The target is a DUF4143 domain-containing protein from Bacteroidota.

Target sequence: MQSSAEVDILYPHQGIVIPIEIKSGSTGSLKSLHQFIDVSDHPYAIRMYAGKFNLERAMTPGKKPYLLLNLPYYLGTLLPLYAEWLITQKL

Starting nanobody binder, numbered sequentially rather than by an antibody scheme: QVQLVESGGGLVQPGGSLRLSCAASRSVSDFEYVGWYRQAPGKERESVASHFVGDIIYYADSVKGRFTISRDNAKNTVYLQMNSLKPEDTAVYYCTTTTGDDRPSSWGQGTQVTVSS

Computed backbone of the complex, before any changes:
């Protein structure tokens, strides 16, 4: 149970905690991120990866909708800006 | 504090075009983020287009390919070019920015866009 909620970064922002997963290869699991979202009061998550900037409307295996910000690694120093923007987005 | 004034709205037929302007009280080159939002009667305000520092641009799926956000540093103005307009684009459009604040600042009066035959 505890291991299933271990995301790479827990980022506190504006009174909520945004789970952040870092994808290190061509494959990567969002299992821990999904487990965190399933018990969260908010629908926001971030995945840092080597792809393009993209905001994705996603769903956990438990059928909980959430917003997943796919953030290119080179934008990581701007995380506070993107987190603030993300929480203004609606499902 | 940045003051933003929207203009350029109007009545247009479906398939038409409009260019919205957002005049700023300070240099638009200083903005880390500029965005256009819209609100239709009885609906929540929704993000339409976002332009971050470093030329990262996001468009809502409903407007992707039809709307273009841009900045003109010489005129201290942000634009939203809206092409192929549809009745569902009818809304009051607002611009907003951040220059170090964590949230968009206050919302002004906006500019009305009405797409109707």

Nothing here is measured; every structure and outcome is a computed prediction.

In the binder's CDR2, Ser50 lies against the target's Trp85 and hydrogen-bonds to it. Should we expect Ser50Arg to leave binding intact, or change it?

Prediction: Change it, for the worse. Arg50 finds no lasting partner, and the binder sits differently on the target. A long, charged side chain probably cannot fit where the small serine does.

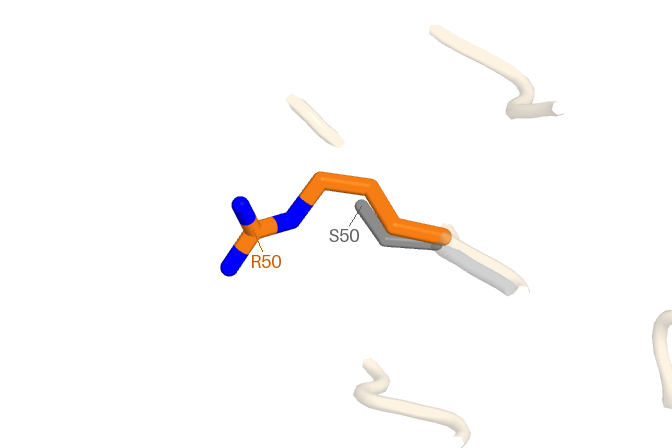
Ser50Arg, with the old binder overlaid on the new pose, the old side chain gray and the new one orange; target residues, otherwise blue, are too distant to appear. In every panel, a dashed line is a polar contact in that particular model; the text follows the consensus of the predictions, so the two can differ.

The binder's Tyr33 and Phe52 both touch the target's Leu81 and Trp85, and Phe52 also meets Tyr82. Which label fits Tyr33Arg with Phe52Leu: beneficial, detrimental, or neutral?

Prediction: Strongly detrimental. The variant cannot be placed reliably on the target. Removing aromatic rings from this hydrophobic helix face is a likely cause, though the effects of the mutations cannot be separated.

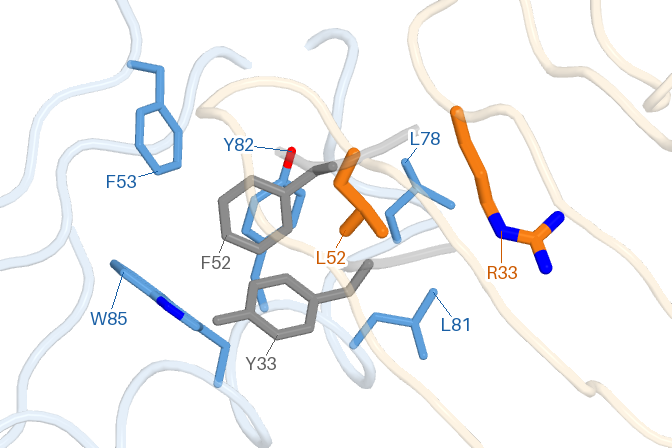
Tyr33Arg and Phe52Leu, with target residues Phe53, Leu78, Leu81, Tyr82 and Trp85.

The binder's Tyr58 rests against the target's Phe53, Leu55 and Trp85. Does Tyr58Arg strengthen binding?

Prediction: No, binding gets much weaker. No convincing bound arrangement emerges, which suggests that these nonpolar groups suit a ring better than a flexible, charged chain.

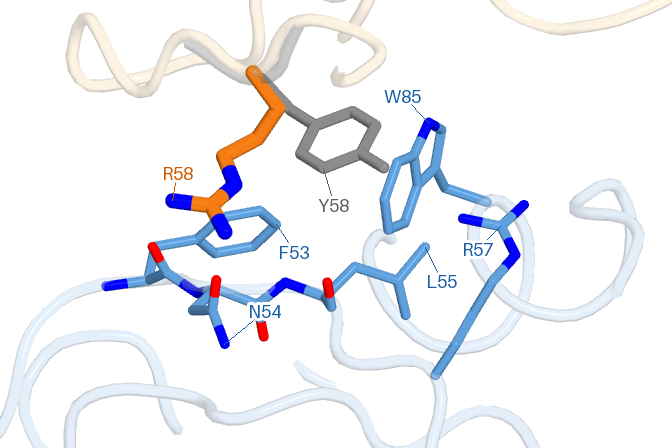
Tyr58Arg overlaid on the earlier pose, near target residues Phe53, Leu55, Arg57 and Trp85.

Between them, the binder's Phe52 and Tyr58 cover the target's Phe53, Leu55, Leu81, Tyr82 and Trp85. Is Phe52Glu with Tyr58Ile likely to hurt the interaction?

Prediction: Yes, badly. The binder's position becomes uncertain. Burying glutamate's charge is costly, and isoleucine lacks tyrosine's broad face; either or both could be responsible.

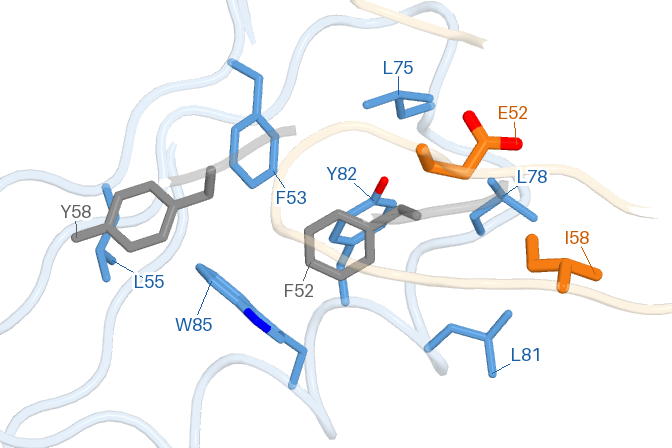
Phe52Glu and Tyr58Ile, with target residues including Phe53, Leu55, Leu81, Tyr82 and Trp85.

Arg103, in the binder's CDR3, leans on the target's Glu84. If Arg103Lys goes in, is the complex more or less stable?

Prediction: More stable, and this variant becomes the working design. Lys103 holds no consistent contact, but the binder's framework residue Ser47 gains a hydrogen bond to the target's Gln89. The benefit may be indirect, as the contacts at position 103 do not explain it.

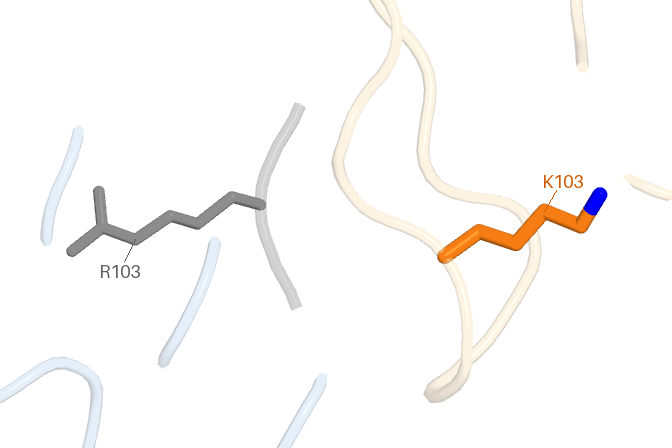
Arg103Lys, with the old binder overlaid on the new pose and no target residue near enough to draw.

The binder's Tyr33 now touches the target's Trp85, while Gly100 in CDR3 has no regular partner. Relative to the working design, would Tyr33Leu with Gly100Ala raise or lower binding?

Prediction: Lower it sharply. No dependable complex is found. Leucine may cover the tryptophan less well, or alanine may restrict the loop, but this pair cannot tell us which.

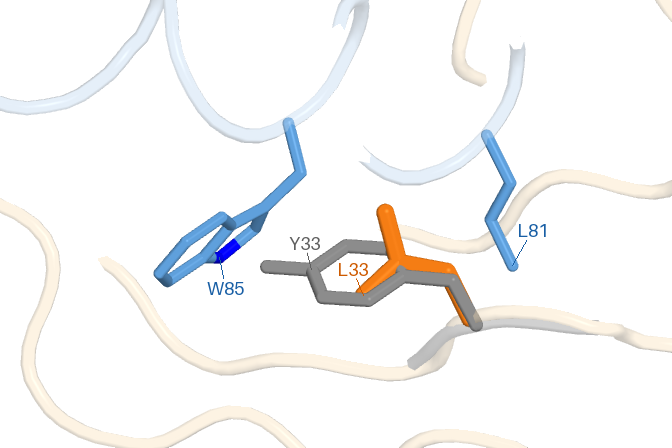
Tyr33Leu overlaid on the earlier pose, with target residues Leu81 and Trp85.

Asp55, in the binder's CDR2, makes no persistent contact with the target. Should we expect Asp55Gly to preserve binding, or change it?

Prediction: Change it, much for the worse. The variant has no well-defined position on the target. Lost contacts cannot explain this; perhaps glycine loosens the loop that presents the binder's Phe52 and Tyr58.

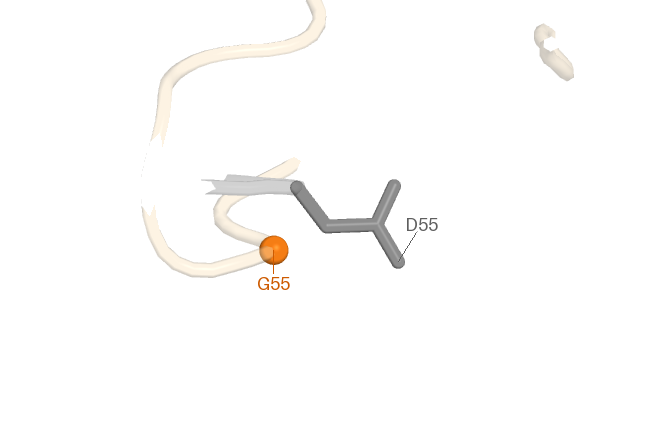
Asp55Gly, with no target residue close enough to show.

The binder's Asp102, in CDR3, also lacks a steady partner on the target. Is Asp102Gly beneficial, detrimental, or neutral?

Prediction: Strongly detrimental in this working design. How the variant would sit on the target is unclear, and the contacts offer no reason. A change in the loop's preferred shape is one possibility.

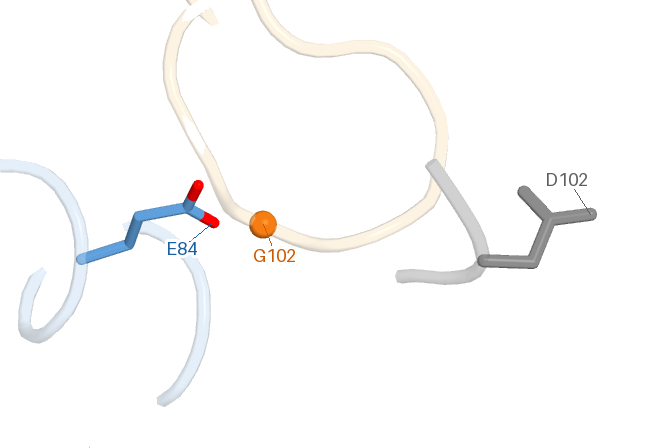
Asp102Gly overlaid on the earlier pose, with target residue Glu84.

In the same binder loop, Thr99 does not consistently reach the target. Does Thr99Gly strengthen binding?

Prediction: Yes, and the mutation joins Arg103Lys in the working design. Gly99 only grazes the target's Glu84, Trp85 and Thr88. Elsewhere, the binder's Asp61 gains a salt bridge to the target's Arg57, and its Tyr33 regains the target's Leu81. The binder's Glu32 shifts from Leu81 to Leu78 on the target, while its Ile56 leaves the target's Leu75. Removing a branched side chain may let the whole interface resettle.

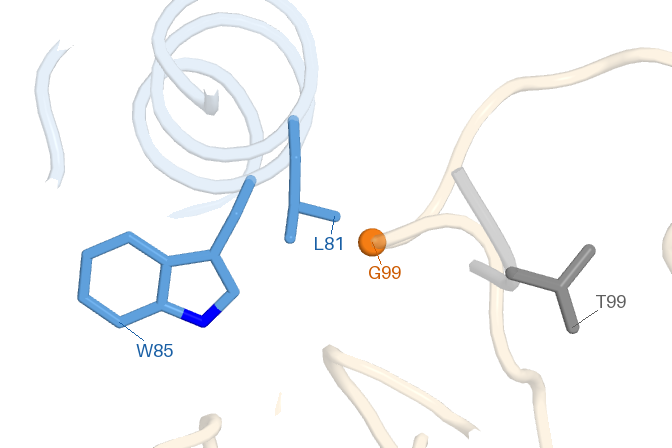
Thr99Gly, with the old binder overlaid on the new pose, beside target residues Leu81 and Trp85.

The binder's Thr98 just brushes the target's Leu81 and Glu84, and its Asp102 still has no lasting contact. Is Thr98Leu with Asp102Gly likely to hurt the interaction?

Prediction: No, it should actually help, and both mutations are carried forward. Leu98 nestles against the target's Leu81, Glu84 and Trp85, while Gly102 skims Pro80, Leu81 and Glu84. The binder's Glu32 loses the target's Leu78, and its Asp101 loses a backbone hydrogen bond with the target's Glu84.

Leucine's larger nonpolar surface plausibly helps, but no variant isolates it. Since Asp102Gly was predicted to be harmful earlier, its effect may depend on having Leu98 or Gly99 in the loop.

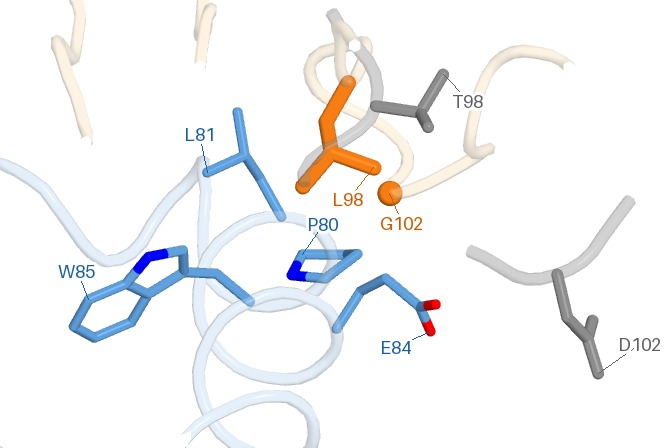
Thr98Leu and Asp102Gly, with target residues Pro80, Leu81, Glu84 and Trp85.

Gly54, in the binder's CDR2, has no stable contact with the target. With Gly54Tyr, would the complex be more or less stable?

Prediction: About equally stable, so the working design keeps glycine. Tyr54 does reach the target's Tyr74 and Leu75, but the cost of replacing a flexible loop residue may cancel that gain.

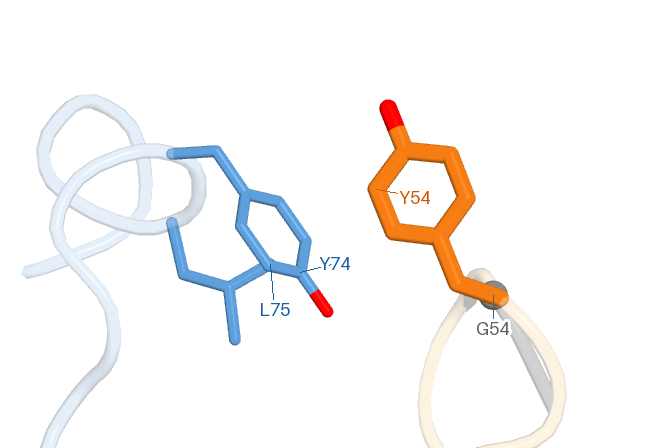
Gly54Tyr, with target residues Tyr74 and Leu75.

The binder's Val53 makes only glancing contact with the target's Leu78. Would Val53Pro be expected to raise or lower binding relative to the working design?

Prediction: Lower it greatly. No reliable binding geometry remains. Proline constrains the backbone and removes its amide hydrogen, which could displace the binder's neighboring Phe52.

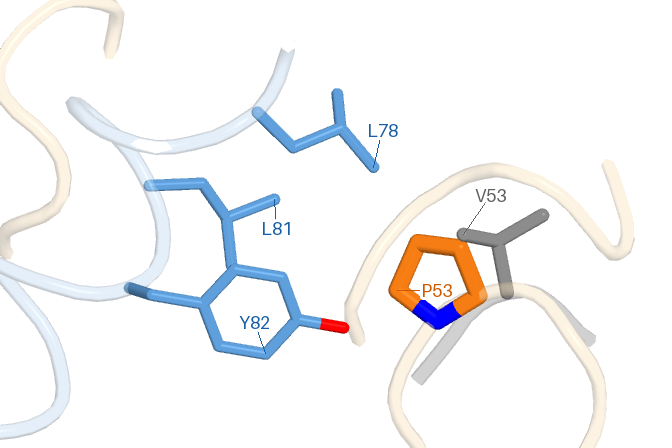
Val53Pro overlaid on the earlier pose, with target residues Leu78, Leu81 and Tyr82.

Glu32, in the binder's CDR1, now lies against the target's Leu81 again. Does Glu32Asp leave binding intact, or change it?

Prediction: Change it, and far for the worse. The variant's placement is unresolved. Aspartate keeps the charge but is one methylene shorter, so reach or nonpolar surface may be what matters beside the leucine.

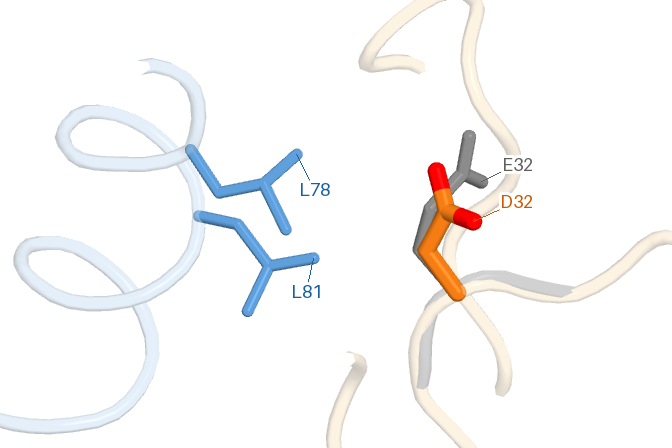
Glu32Asp overlaid on the earlier pose, with target residues Leu78 and Leu81.

The binder's Leu98 sits against the target's Leu81, Glu84 and Trp85. Would you label Leu98Glu beneficial, detrimental, or neutral?

Prediction: Strongly detrimental. No credible docked arrangement appears. Glutamate would probably bury a charge among hydrophobic groups while also repelling the target's Glu84.

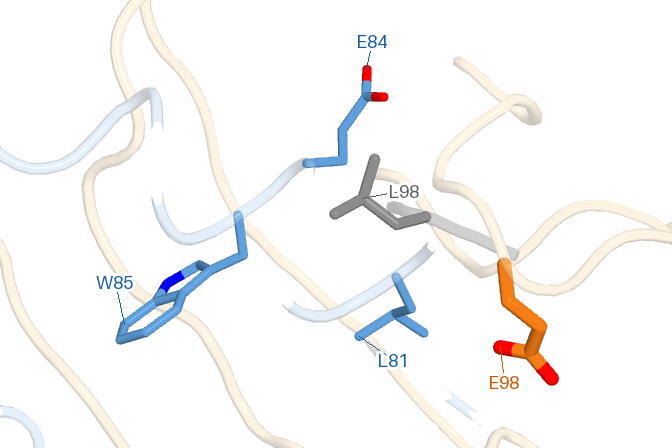
Leu98Glu, with target residues Leu81, Glu84 and Trp85.

The binder's Phe52 now fits among the target's Phe53, Leu81, Tyr82 and Trp85. Does Phe52Gly strengthen binding?

Prediction: No, binding gets far weaker. The binder finds no clear resting place. Deleting the ring likely leaves a gap in the middle of this hydrophobic cluster.

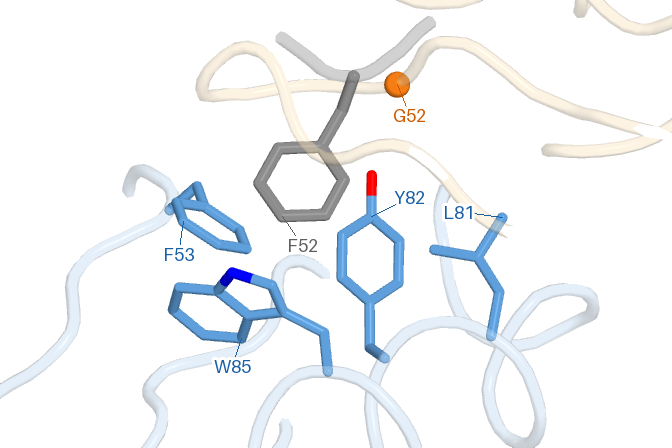
Phe52Gly, with target residues Phe53, Leu81, Tyr82 and Trp85.

Phe52Tyr adds a hydroxyl to that same binder ring, which touches the target's Phe53, Leu81, Tyr82 and Trp85. Is it likely to hurt the interaction?

Prediction: Yes, severely. Again the complex cannot be modelled with confidence, so being aromatic is apparently not enough. The hydroxyl may crowd the site or be buried without a hydrogen-bond partner.

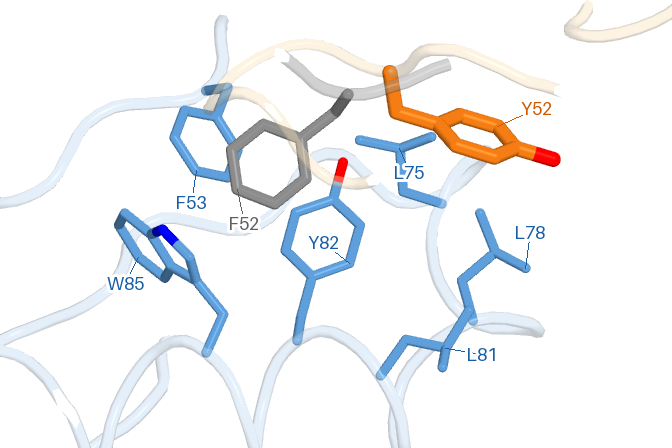
Phe52Tyr, with target residues Phe53, Leu75, Leu78, Leu81, Tyr82 and Trp85.

The binder's Tyr33 spans the target's Leu81 and Trp85. If Tyr33Leu goes in alone, is the complex more or less stable?

Prediction: Much less stable. Leu33 keeps the contact with Trp85 but loses Leu81, and the binder's Tyr58 parts from the target's Phe53. Tyrosine's broad ring seems to bridge the helix residues and steady the surrounding packing in a way leucine cannot.

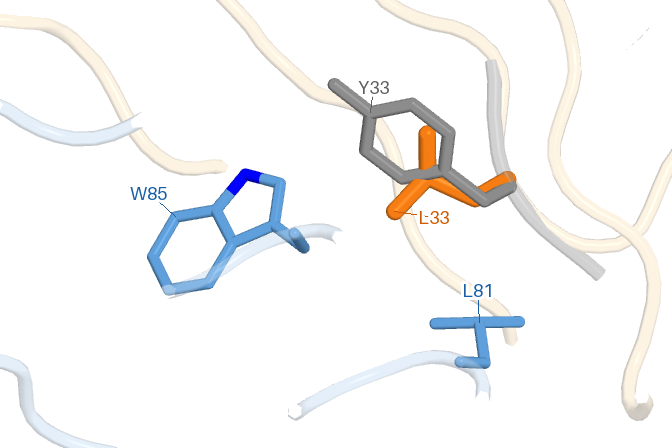
Tyr33Leu, with target residues Leu81 and Trp85.

The best design overall carries Thr98Leu, Thr99Gly, Asp102Gly and Arg103Lys. It is predicted to bind far better than the starting nanobody, and its interface is modelled with confidence.

Final sequence: QVQLVESGGGLVQPGGSLRLSCAASRSVSDFEYVGWYRQAPGKERESVASHFVGDIIYYADSVKGRFTISRDNAKNTVYLQMNSLKPEDTAVYYCTTLGGDGKPSSWGQGTQVTVSS

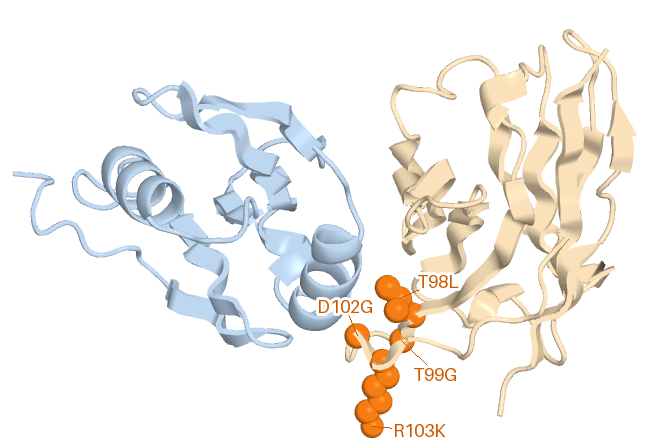
The whole final complex, with the target pale blue, the binder pale orange and the side chains that differ from the start as orange spheres.

Against this target, the predictions favor close hydrophobic packing around its helix residues Leu81 and Trp85, extending to Tyr82, Phe53 and Leu55. On the binder, that means phenylalanine at 52, tyrosines at 33 and 58, and a nonpolar leucine at 98. A small serine at 50 hydrogen-bonds to the target's Trp85, Ile56 meets the target's Phe53, and glutamate is preferred over aspartate at 32. Around this core, the binder's Tyr37, Ser47 and Tyr58 hydrogen-bond to the target's Thr88, Gln89 and Arg57, respectively, while its Glu44 and Asp61 form salt bridges with the target's Lys90 and Arg57.

In the binder's loops, the predictions favor Asp55, Gly99 and Lys103, with Gly102 supported only alongside Leu98 and Gly99. They argue against putting charge into the hydrophobic core, shrinking its rings, adding a hydroxyl at 52 or placing proline at 53, and against assuming that a loop residue is free to change because it does not touch the target.